Interviewer: How does the starting design, an antibody Fv, sit on this MmcQ/YjbR family DNA-binding protein from Maricaulaceae? Numbering runs sequentially along each chain.

The target: MHKDLPELIAYALTLPEASEHHPWGDIAIKVGGKKTFVFMSGGRSGTGCAITAKLPESGQAVLSVHEFASPAGYGLGKSGWVYACFEEGEDAPVELLKGWIDESWRAIAPKALVKAFSAGVQPR

The starting design: VH: EVQLVQSGAEVKKPGASVKVSCKASGYTFTNYIISWVRQAPGQRLEWMGYINWRSGNTKYNEKFTGRVTITRDTSASTAYMELSSLRSEDTAVYYCARSPPPFFPPEDDDVIYWGQGTLVTVSS VL: DIQMTQSPSSLSASVGDRVTITCRASQDDLDLINWYQQKPGKAPKLLLYYADSLQSGVPSRFSGSGSGTDYTLTISSLQPEDFATYFCQQDDLEQWTFGGGTKVEIK

This is the structural model for those sequences.
Amino acid sequence: MHKDLPELIAYALTLPEASEHHPWGDIAIKVGGKKTFVFMSGGRSGTGCAITAKLPESGQAVLSVHEFASPAGYGLGKSGWVYACFEEGEDAPVELLKGWIDESWRAIAPKALVKAFSAGVQPR
Amino acid sequence: EVQLVQSGAEVKKPGASVKVSCKASGYTFTNYIISWVRQAPGQRLEWMGYINWRSGNTKYNEKFTGRVTITRDTSASTAYMELSSLRSEDTAVYYCARSPPPFFPPEDDDVIYWGQGTLVTVSS
Amino acid sequence: DIQMTQSPSSLSASVGDRVTITCRASQDDLDLINWYQQKPGKAPKLLLYYADSLQSGVPSRFSGSGSGTDYTLTISSLQPEDFATYFCQQDDLEQWTFGGGTKVEIK
Repeated sequence: MHKDLPELIAYALTLPEASEHHPWGDIAIKVGGKKTFVFMSGGRSGTGCAITAKLPESGQAVLSVHEFASPAGYGLGKSGWVYACFEEGEDAPVELLKGWIDESWRAIAPKALVKAFSAGVQPR
Repeated sequence: EVQLVQSGAEVKKPGASVKVSCKASGYTFTNYIISWVRQAPGQRLEWMGYINWRSGNTKYNEKFTGRVTITRDTSASTAYMELSSLRSEDTAVYYCARSPPPFFPPEDDDVIYWGQGTLVTVSS
Repeated sequence: DIQMTQSPSSLSASVGDRVTITCRASQDDLDLINWYQQKPGKAPKLLLYYADSLQSGVPSRFSGSGSGTDYTLTISSLQPEDFATYFCQQDDLEQWTFGGGTKVEIK
């Protein structure tokens, strides 16, 4: 597992109603047990730090500014999903990627849950 | 060209096992998911399970509870599906299918490809 | 339990007609809905992936739409080679679930 993946997984799991799932042995974090808001894996090499998140607000800027970012495959790029991968030996920009995780969770979680979290109420 | 070539038709008696092979060519056989699907006469397609080629991680449809095993031989670029304790209702065409791992950036061959199918007939 | 409800189960149409086929997923996640064409004795042929992305080599008369739980395959002007059975399929990242199919027959 790439050295930065555990921190990103742990961060995603701090968000309200987040749970960890393992499609194909990779990592999907879902909100409410149903809706995936971030996907993480070792990338094509199996040893990298790959992350895919839905970025309706920042995605266009991210894609224009960062060479490491691409529209997600499997048609998801049309829906605002963005992919990045950092290989073994590269440092992932963990603070930036936590921002991706936050934006994706806000885009996908039920609006009532997002509103409650933004107001400082922790619905658990 | 991406090709999935399956082993030939088989006739089996109830209680026997069958092992269908799916040999892949025309791509790097690493990060793809190999699914097995069957279609009984006049019925809808039915997913049986998958193998993640790189990790070897498998998942099976619970309908087949302990009867299906999916494996791969990396040196032969071949996936296998074995179904045991055969019943007459297992008579079907069995397909392998290769899908890209979701979320990776698009590549020209990042689509789902199907094998030609293998007819398995279970009769006394 | 994930199910795909596909309608209609069959339809009759003439060459040149606009044909619409619908699928409803019992559960929504990522809009990972694929559409297939299948002719007797043949493997499924992928037409569309991720609801509306057209597979390479598939004619532009095929299109897809929808999100959430409701998805549509449209053939804008039916051609003789389009008489076949059409299936939707959901990929929920854990398993595949197929619709029951729609047989498109010549009127």

Designer: Heavy-chain CDR-H3 lies across target F39, R44, G73, Y74 and Y83, while CDR-H1 and CDR-H2 gather around target W24. The light chain meets target Y74, L76 and several lysines. All structures and outcomes here are computed predictions, not measurements.

Interviewer: With that as the template, what does light-chain D29R/Y49E do?

Designer: It ranks worse. In CDR-L1, D29 forms a salt bridge with target K30 and hydrogen-bonds to T36, while framework Y49 rests against target Y74. Neither replacement keeps a steady contact. Arginine plausibly suits the lysine-rich patch poorly, though either edit could be responsible.

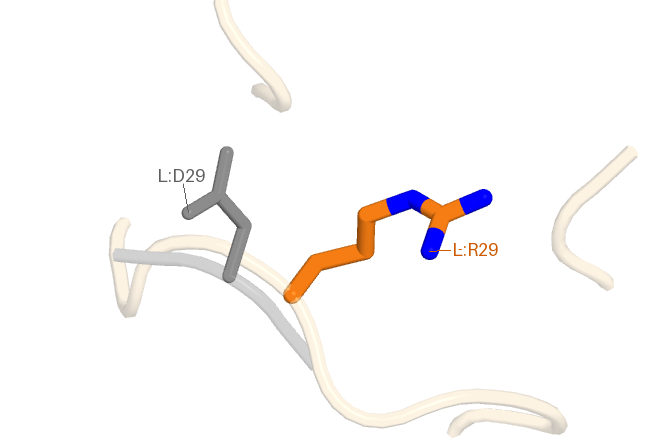
Light-chain D29R, with the old binder laid onto the new pose, old side chain gray and new orange; target residues, blue in close-ups, are too distant to draw. Throughout, dashed lines are the polar contacts of just the one model drawn; the discussion ignores those that don't recur across predictions.

Interviewer: And light-chain S53E, in CDR-L2?

Designer: The ranking is about the same, so the template stays. A hydrogen bond to target K78 becomes a salt bridge, which may add little where water competes for both charges.

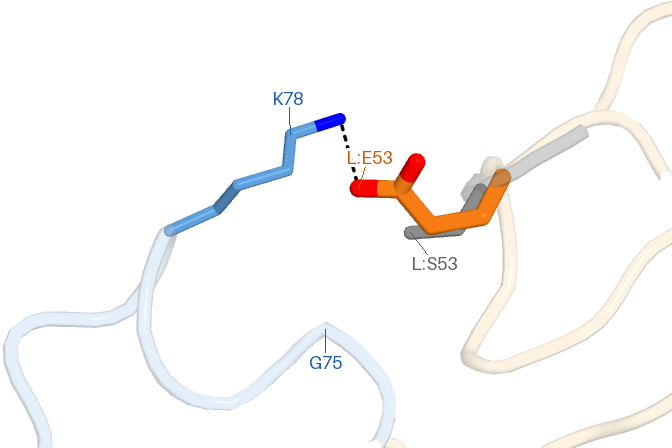
Light-chain S53E with target G75 and K78.

Interviewer: What about heavy-chain F104D with light-chain Y50W?

Designer: That design ranks worse. At 104, in CDR-H3, aspartate keeps target R44 and the backbone hydrogen bond to G73 but loses G43 and Y83. Tryptophan at 50 keeps target G75 and L76 but loses Y74 and the hydrogen bond to S79. The cost could lie in either chain.

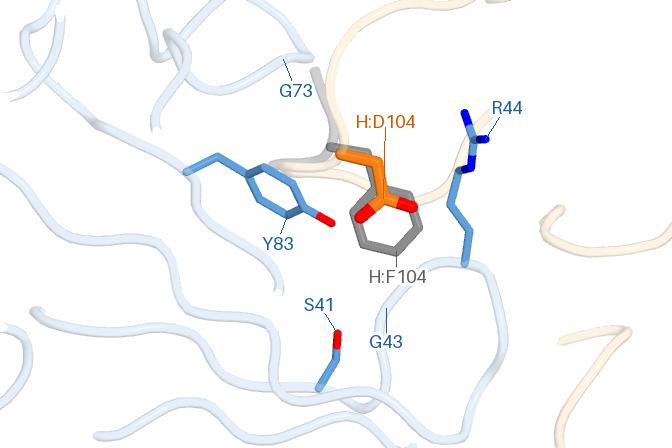
Heavy-chain F104D with target S41, G43, R44, G73 and Y83.

Interviewer: And heavy-chain F104L alone?

Designer: It ranks roughly level with the template and is not kept. Leucine gives up target G43 but retains R44, Y83 and the backbone bond to G73, so an aromatic ring seems dispensable here.

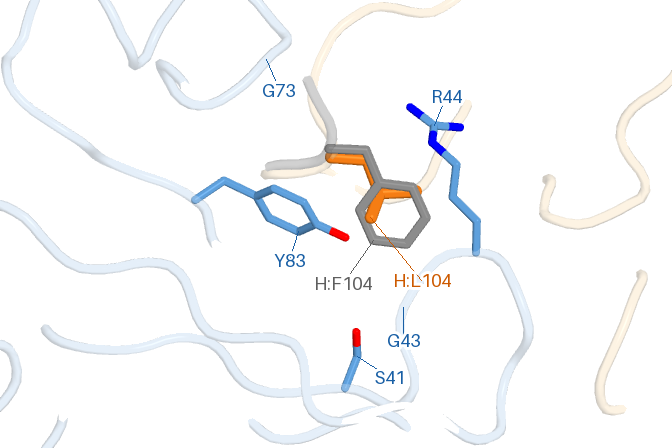
Heavy-chain F104L with target S41, G43, R44, G73 and Y83.

Interviewer: How does heavy-chain P106A with light-chain L32F fare?

Designer: It ranks better and becomes the template. In CDR-L1, phenylalanine meets target Y74 and L76 just as leucine does, perhaps covering them more fully with its ring. In CDR-H3, proline sits against target G73, whereas alanine only grazes that loop. Neither edit can take the credit alone.

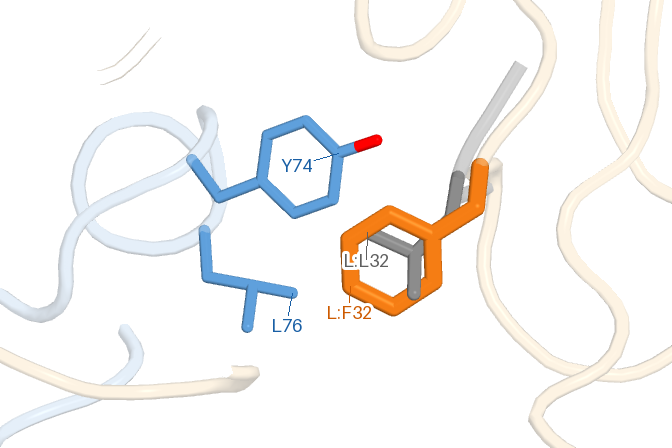
Light-chain L32F with target Y74 and L76.

Interviewer: What happens with heavy-chain I33V and light-chain L93A?

Designer: The design ranks far worse. Valine in CDR-H1 still touches target W24, and alanine in CDR-L3 keeps target F39 and adds P23. However, light-chain D29 loses its bonds to target K30 and T36. Trimming both hydrophobic side chains may loosen the fit enough to shift CDR-L1.

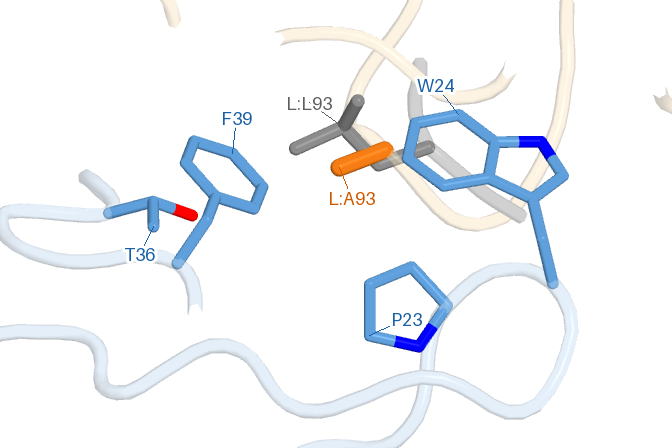
Light-chain L93A with target P23, W24, T36 and F39.

Interviewer: And light-chain D91Y/L93V, both in CDR-L3?

Designer: This pair ranks worse. D91 lies against target W24 and L93 against F39, but tyrosine merely brushes W24 and Y74, and valine only skims W24. The extra bulk at 91 may fit poorly, or valine may be too short.

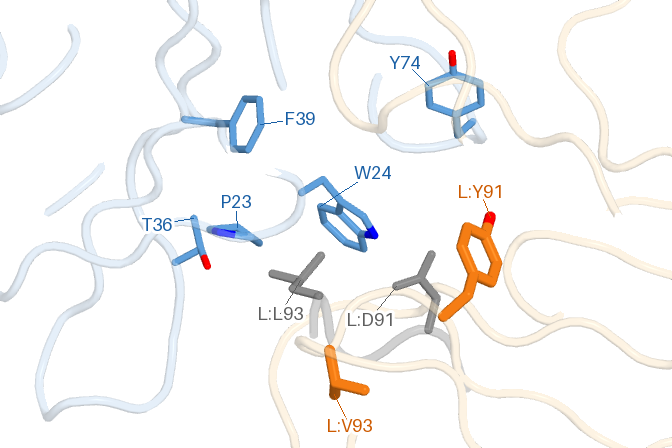
Light-chain D91Y/L93V with target P23, W24, T36, F39 and Y74.

Interviewer: What does heavy-chain P102F do in CDR-H3?

Designer: It leaves the ranking essentially unchanged and is set aside. The ring keeps target W24 and adds Y74, while heavy-chain D110 loses its salt bridge to target R44. There seems to be room for bulk, but no net reward.

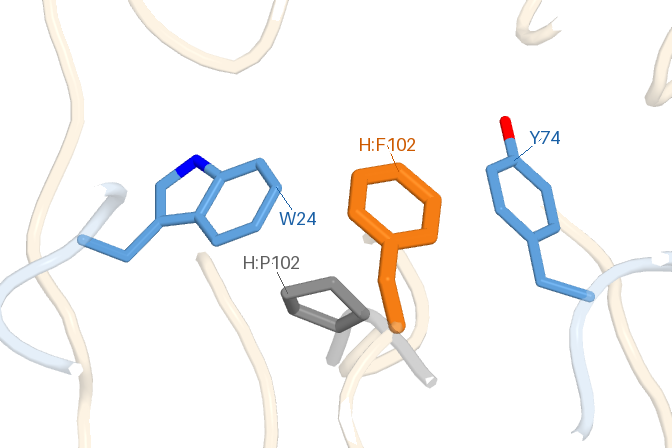
Heavy-chain P102F with target W24 and Y74.

Interviewer: And light-chain L93Y?

Designer: It ranks worse. Tyrosine keeps target F39, adds W24 and Y74, and hydrogen-bonds to W24 through its backbone. Yet light-chain D29 loses its salt bridge to target K30, and heavy-chain F104 leaves target Y83. A larger residue apparently can gain contacts locally while unsettling others.

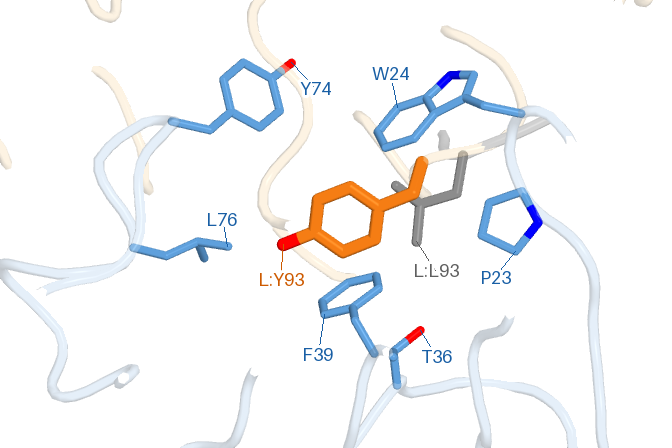
Light-chain L93Y with target P23, W24, T36, F39, Y74 and L76.

Interviewer: What about heavy-chain Y50K, in CDR-H2?

Designer: Lysine ranks worse. Both residues touch target W24, but a flexible, charged chain is probably a poorer partner for tryptophan than a flat ring.

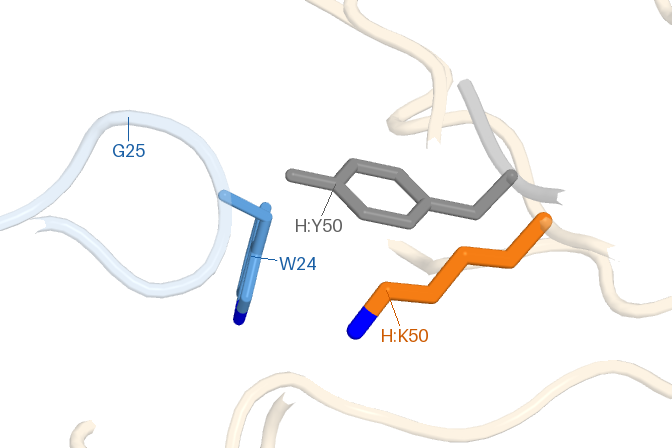
Heavy-chain Y50K with target W24 and G25.

Interviewer: And heavy-chain F104Q?

Designer: The ranking hardly moves, and the template stands. Glutamine trades contact with target G43 and Y83 for a hydrogen bond to R44. Like leucine, it preserves the backbone bond to G73, which may matter more than the particular side chain.

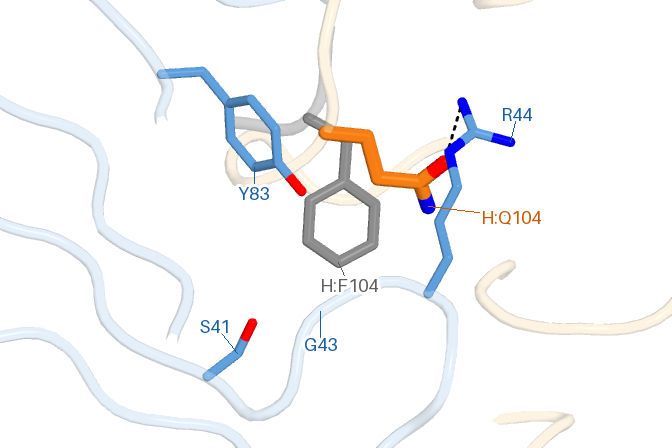
Heavy-chain F104Q with target S41, G43, R44 and Y83.

Interviewer: What if heavy-chain Y50K comes with light-chain F32G?

Designer: Together they rank far worse. Lysine still touches target W24, but glycine abandons target Y74 and L76, and light-chain D29 loses its salt bridge to target K30. Since Y50K alone costs less, removing the ring at 32 likely adds to the damage.

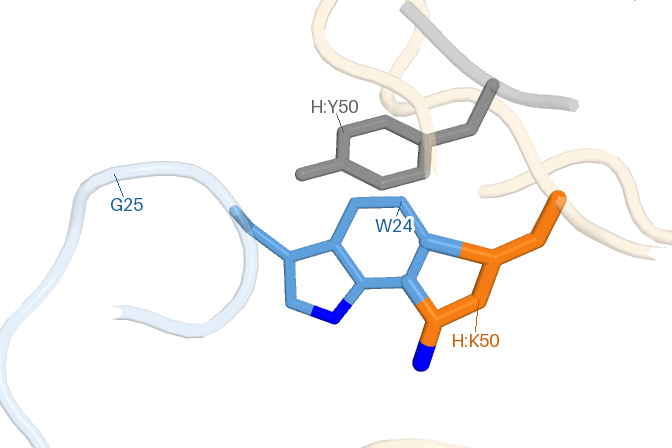
Heavy-chain Y50K with target W24 and G25.

Interviewer: How about light-chain D29E?

Designer: It ranks worse, even with the charge preserved. Aspartate nestles against target K34, K35 and T36, bridging to K30 and hydrogen-bonding to T36. Glutamate loses those bonds and only grazes K34 and K35. The site seems to need a short reach as well as a negative charge.

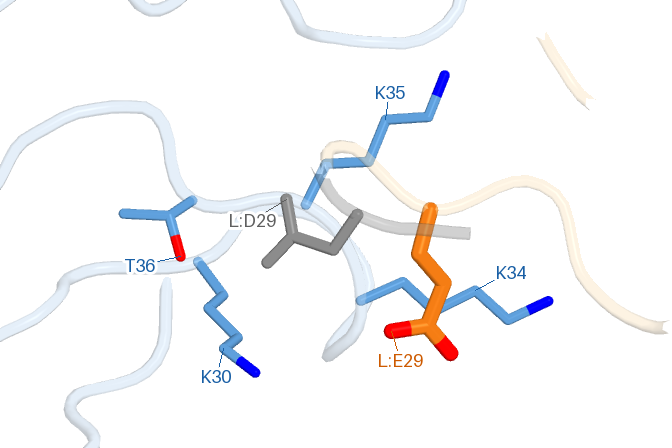
Light-chain D29E with target K30, K34, K35 and T36.

Interviewer: And light-chain E94N, in CDR-L3?

Designer: That edit ranks worse. Glutamate has no steady contact, while asparagine reaches target W24. Meanwhile heavy-chain N31 loses target R44, and heavy-chain F104 loses target Y83. The pose may shift, but the local contacts do not explain the decline.

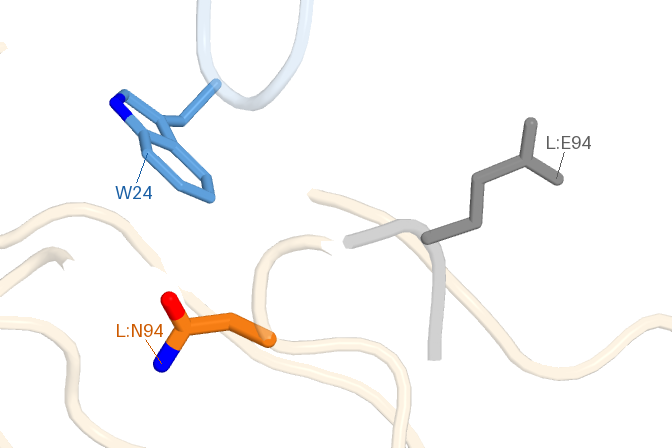
Light-chain E94N with target W24, the old binder laid onto the new pose.

Interviewer: What does heavy-chain P101H/F103P do in CDR-H3?

Designer: It ranks better and takes over as the template. P101 has no steady contact, whereas histidine lies against target W24 and hydrogen-bonds to D26. At 103, proline keeps target F39 and gives up L76. It touches T52 instead of hydrogen-bonding to it, and makes a backbone bond to G73. Heavy-chain N57 also gains target W24 and G25. Moving the proline may reshape the loop favorably, though the two effects cannot be separated.

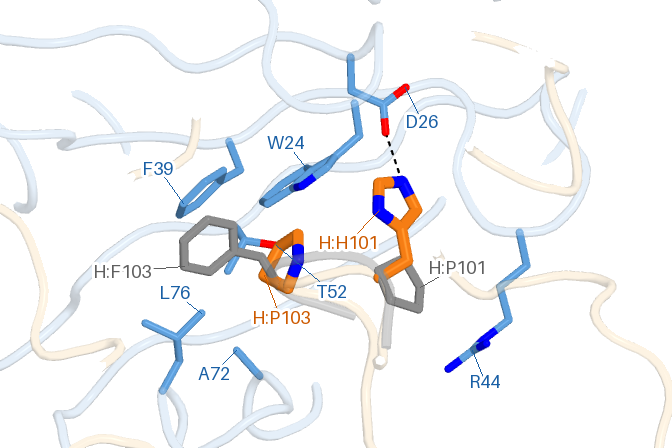
Heavy-chain P101H/F103P with target W24, D26, F39, R44, T52, A72 and L76.

Interviewer: And light-chain D31F, in CDR-L1?

Designer: The design ranks better, and the edit is kept. Neither residue steadily touches the target, so the effect is presumably indirect. Light-chain Y50 and D91 gain contact with target Y74 as light-chain N34 and Y49 lose it, and light-chain D28 loses its salt bridge to target K35. These exchanges do not clearly explain the gain.

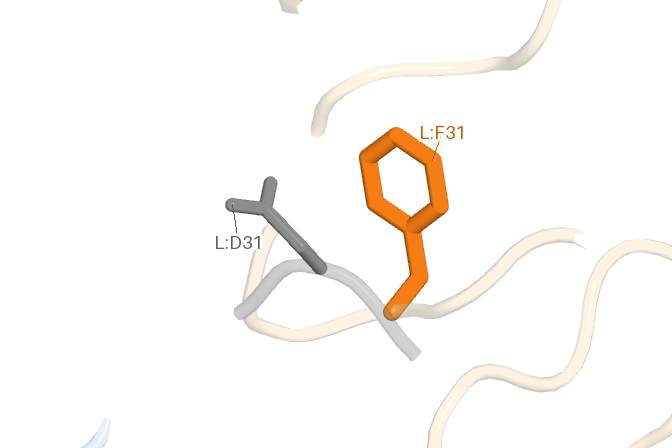
Light-chain D31F, with no target residue close enough to draw.

Interviewer: Which design is best overall?

Designer: That last one, carrying heavy-chain P101H/F103P/P106A and light-chain D31F/L32F. It ranks far better than the start, and its interface is predicted with confidence.

The final design: VH: EVQLVQSGAEVKKPGASVKVSCKASGYTFTNYIISWVRQAPGQRLEWMGYINWRSGNTKYNEKFTGRVTITRDTSASTAYMELSSLRSEDTAVYYCARSPHPPFPAEDDDVIYWGQGTLVTVSS VL: DIQMTQSPSSLSASVGDRVTITCRASQDDLFFINWYQQKPGKAPKLLLYYADSLQSGVPSRFSGSGSGTDYTLTISSLQPEDFATYFCQQDDLEQWTFGGGTKVEIK

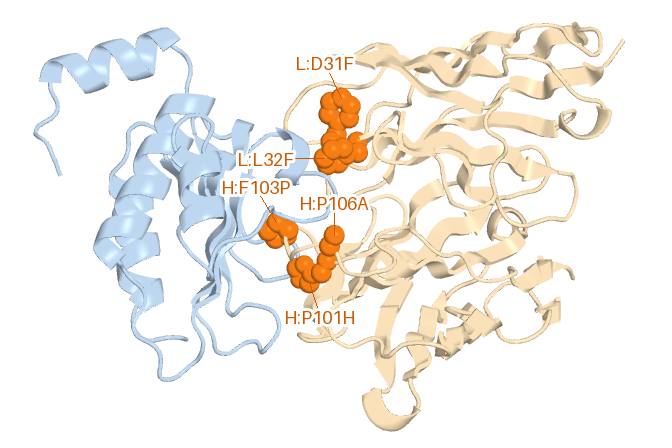
The whole final complex, target pale blue and binder pale orange, with side chains that differ from the start as orange spheres.

Interviewer: So what does this target want from a binder?

Designer: The predictions favor surrounding its aromatic residues closely. Target W24 takes rings at heavy-chain Y50 and H101, with the histidine also bonding to target D26. Target Y74 and L76 suit a large hydrophobic residue at light-chain 32, and leucine fares best among the residues tried at light-chain 93.

CDR-H3 supplies backbone bonds to target G73 from heavy-chain 103 and 104, the latter accepting phenylalanine, leucine or glutamine, while heavy-chain E107 pairs with target R44. The patch around target K30 and T36 favors aspartate specifically at light-chain 29. Away from direct contact, light-chain 31 does better with phenylalanine than aspartate.

The predictions argue against lengthening light-chain D29, putting lysine at heavy-chain 50, tyrosine at light-chain 93 or asparagine at light-chain 94, and probably against shrinking the hydrophobic residues around the target's rings. An added contact or salt bridge is not enough by itself to improve predicted binding.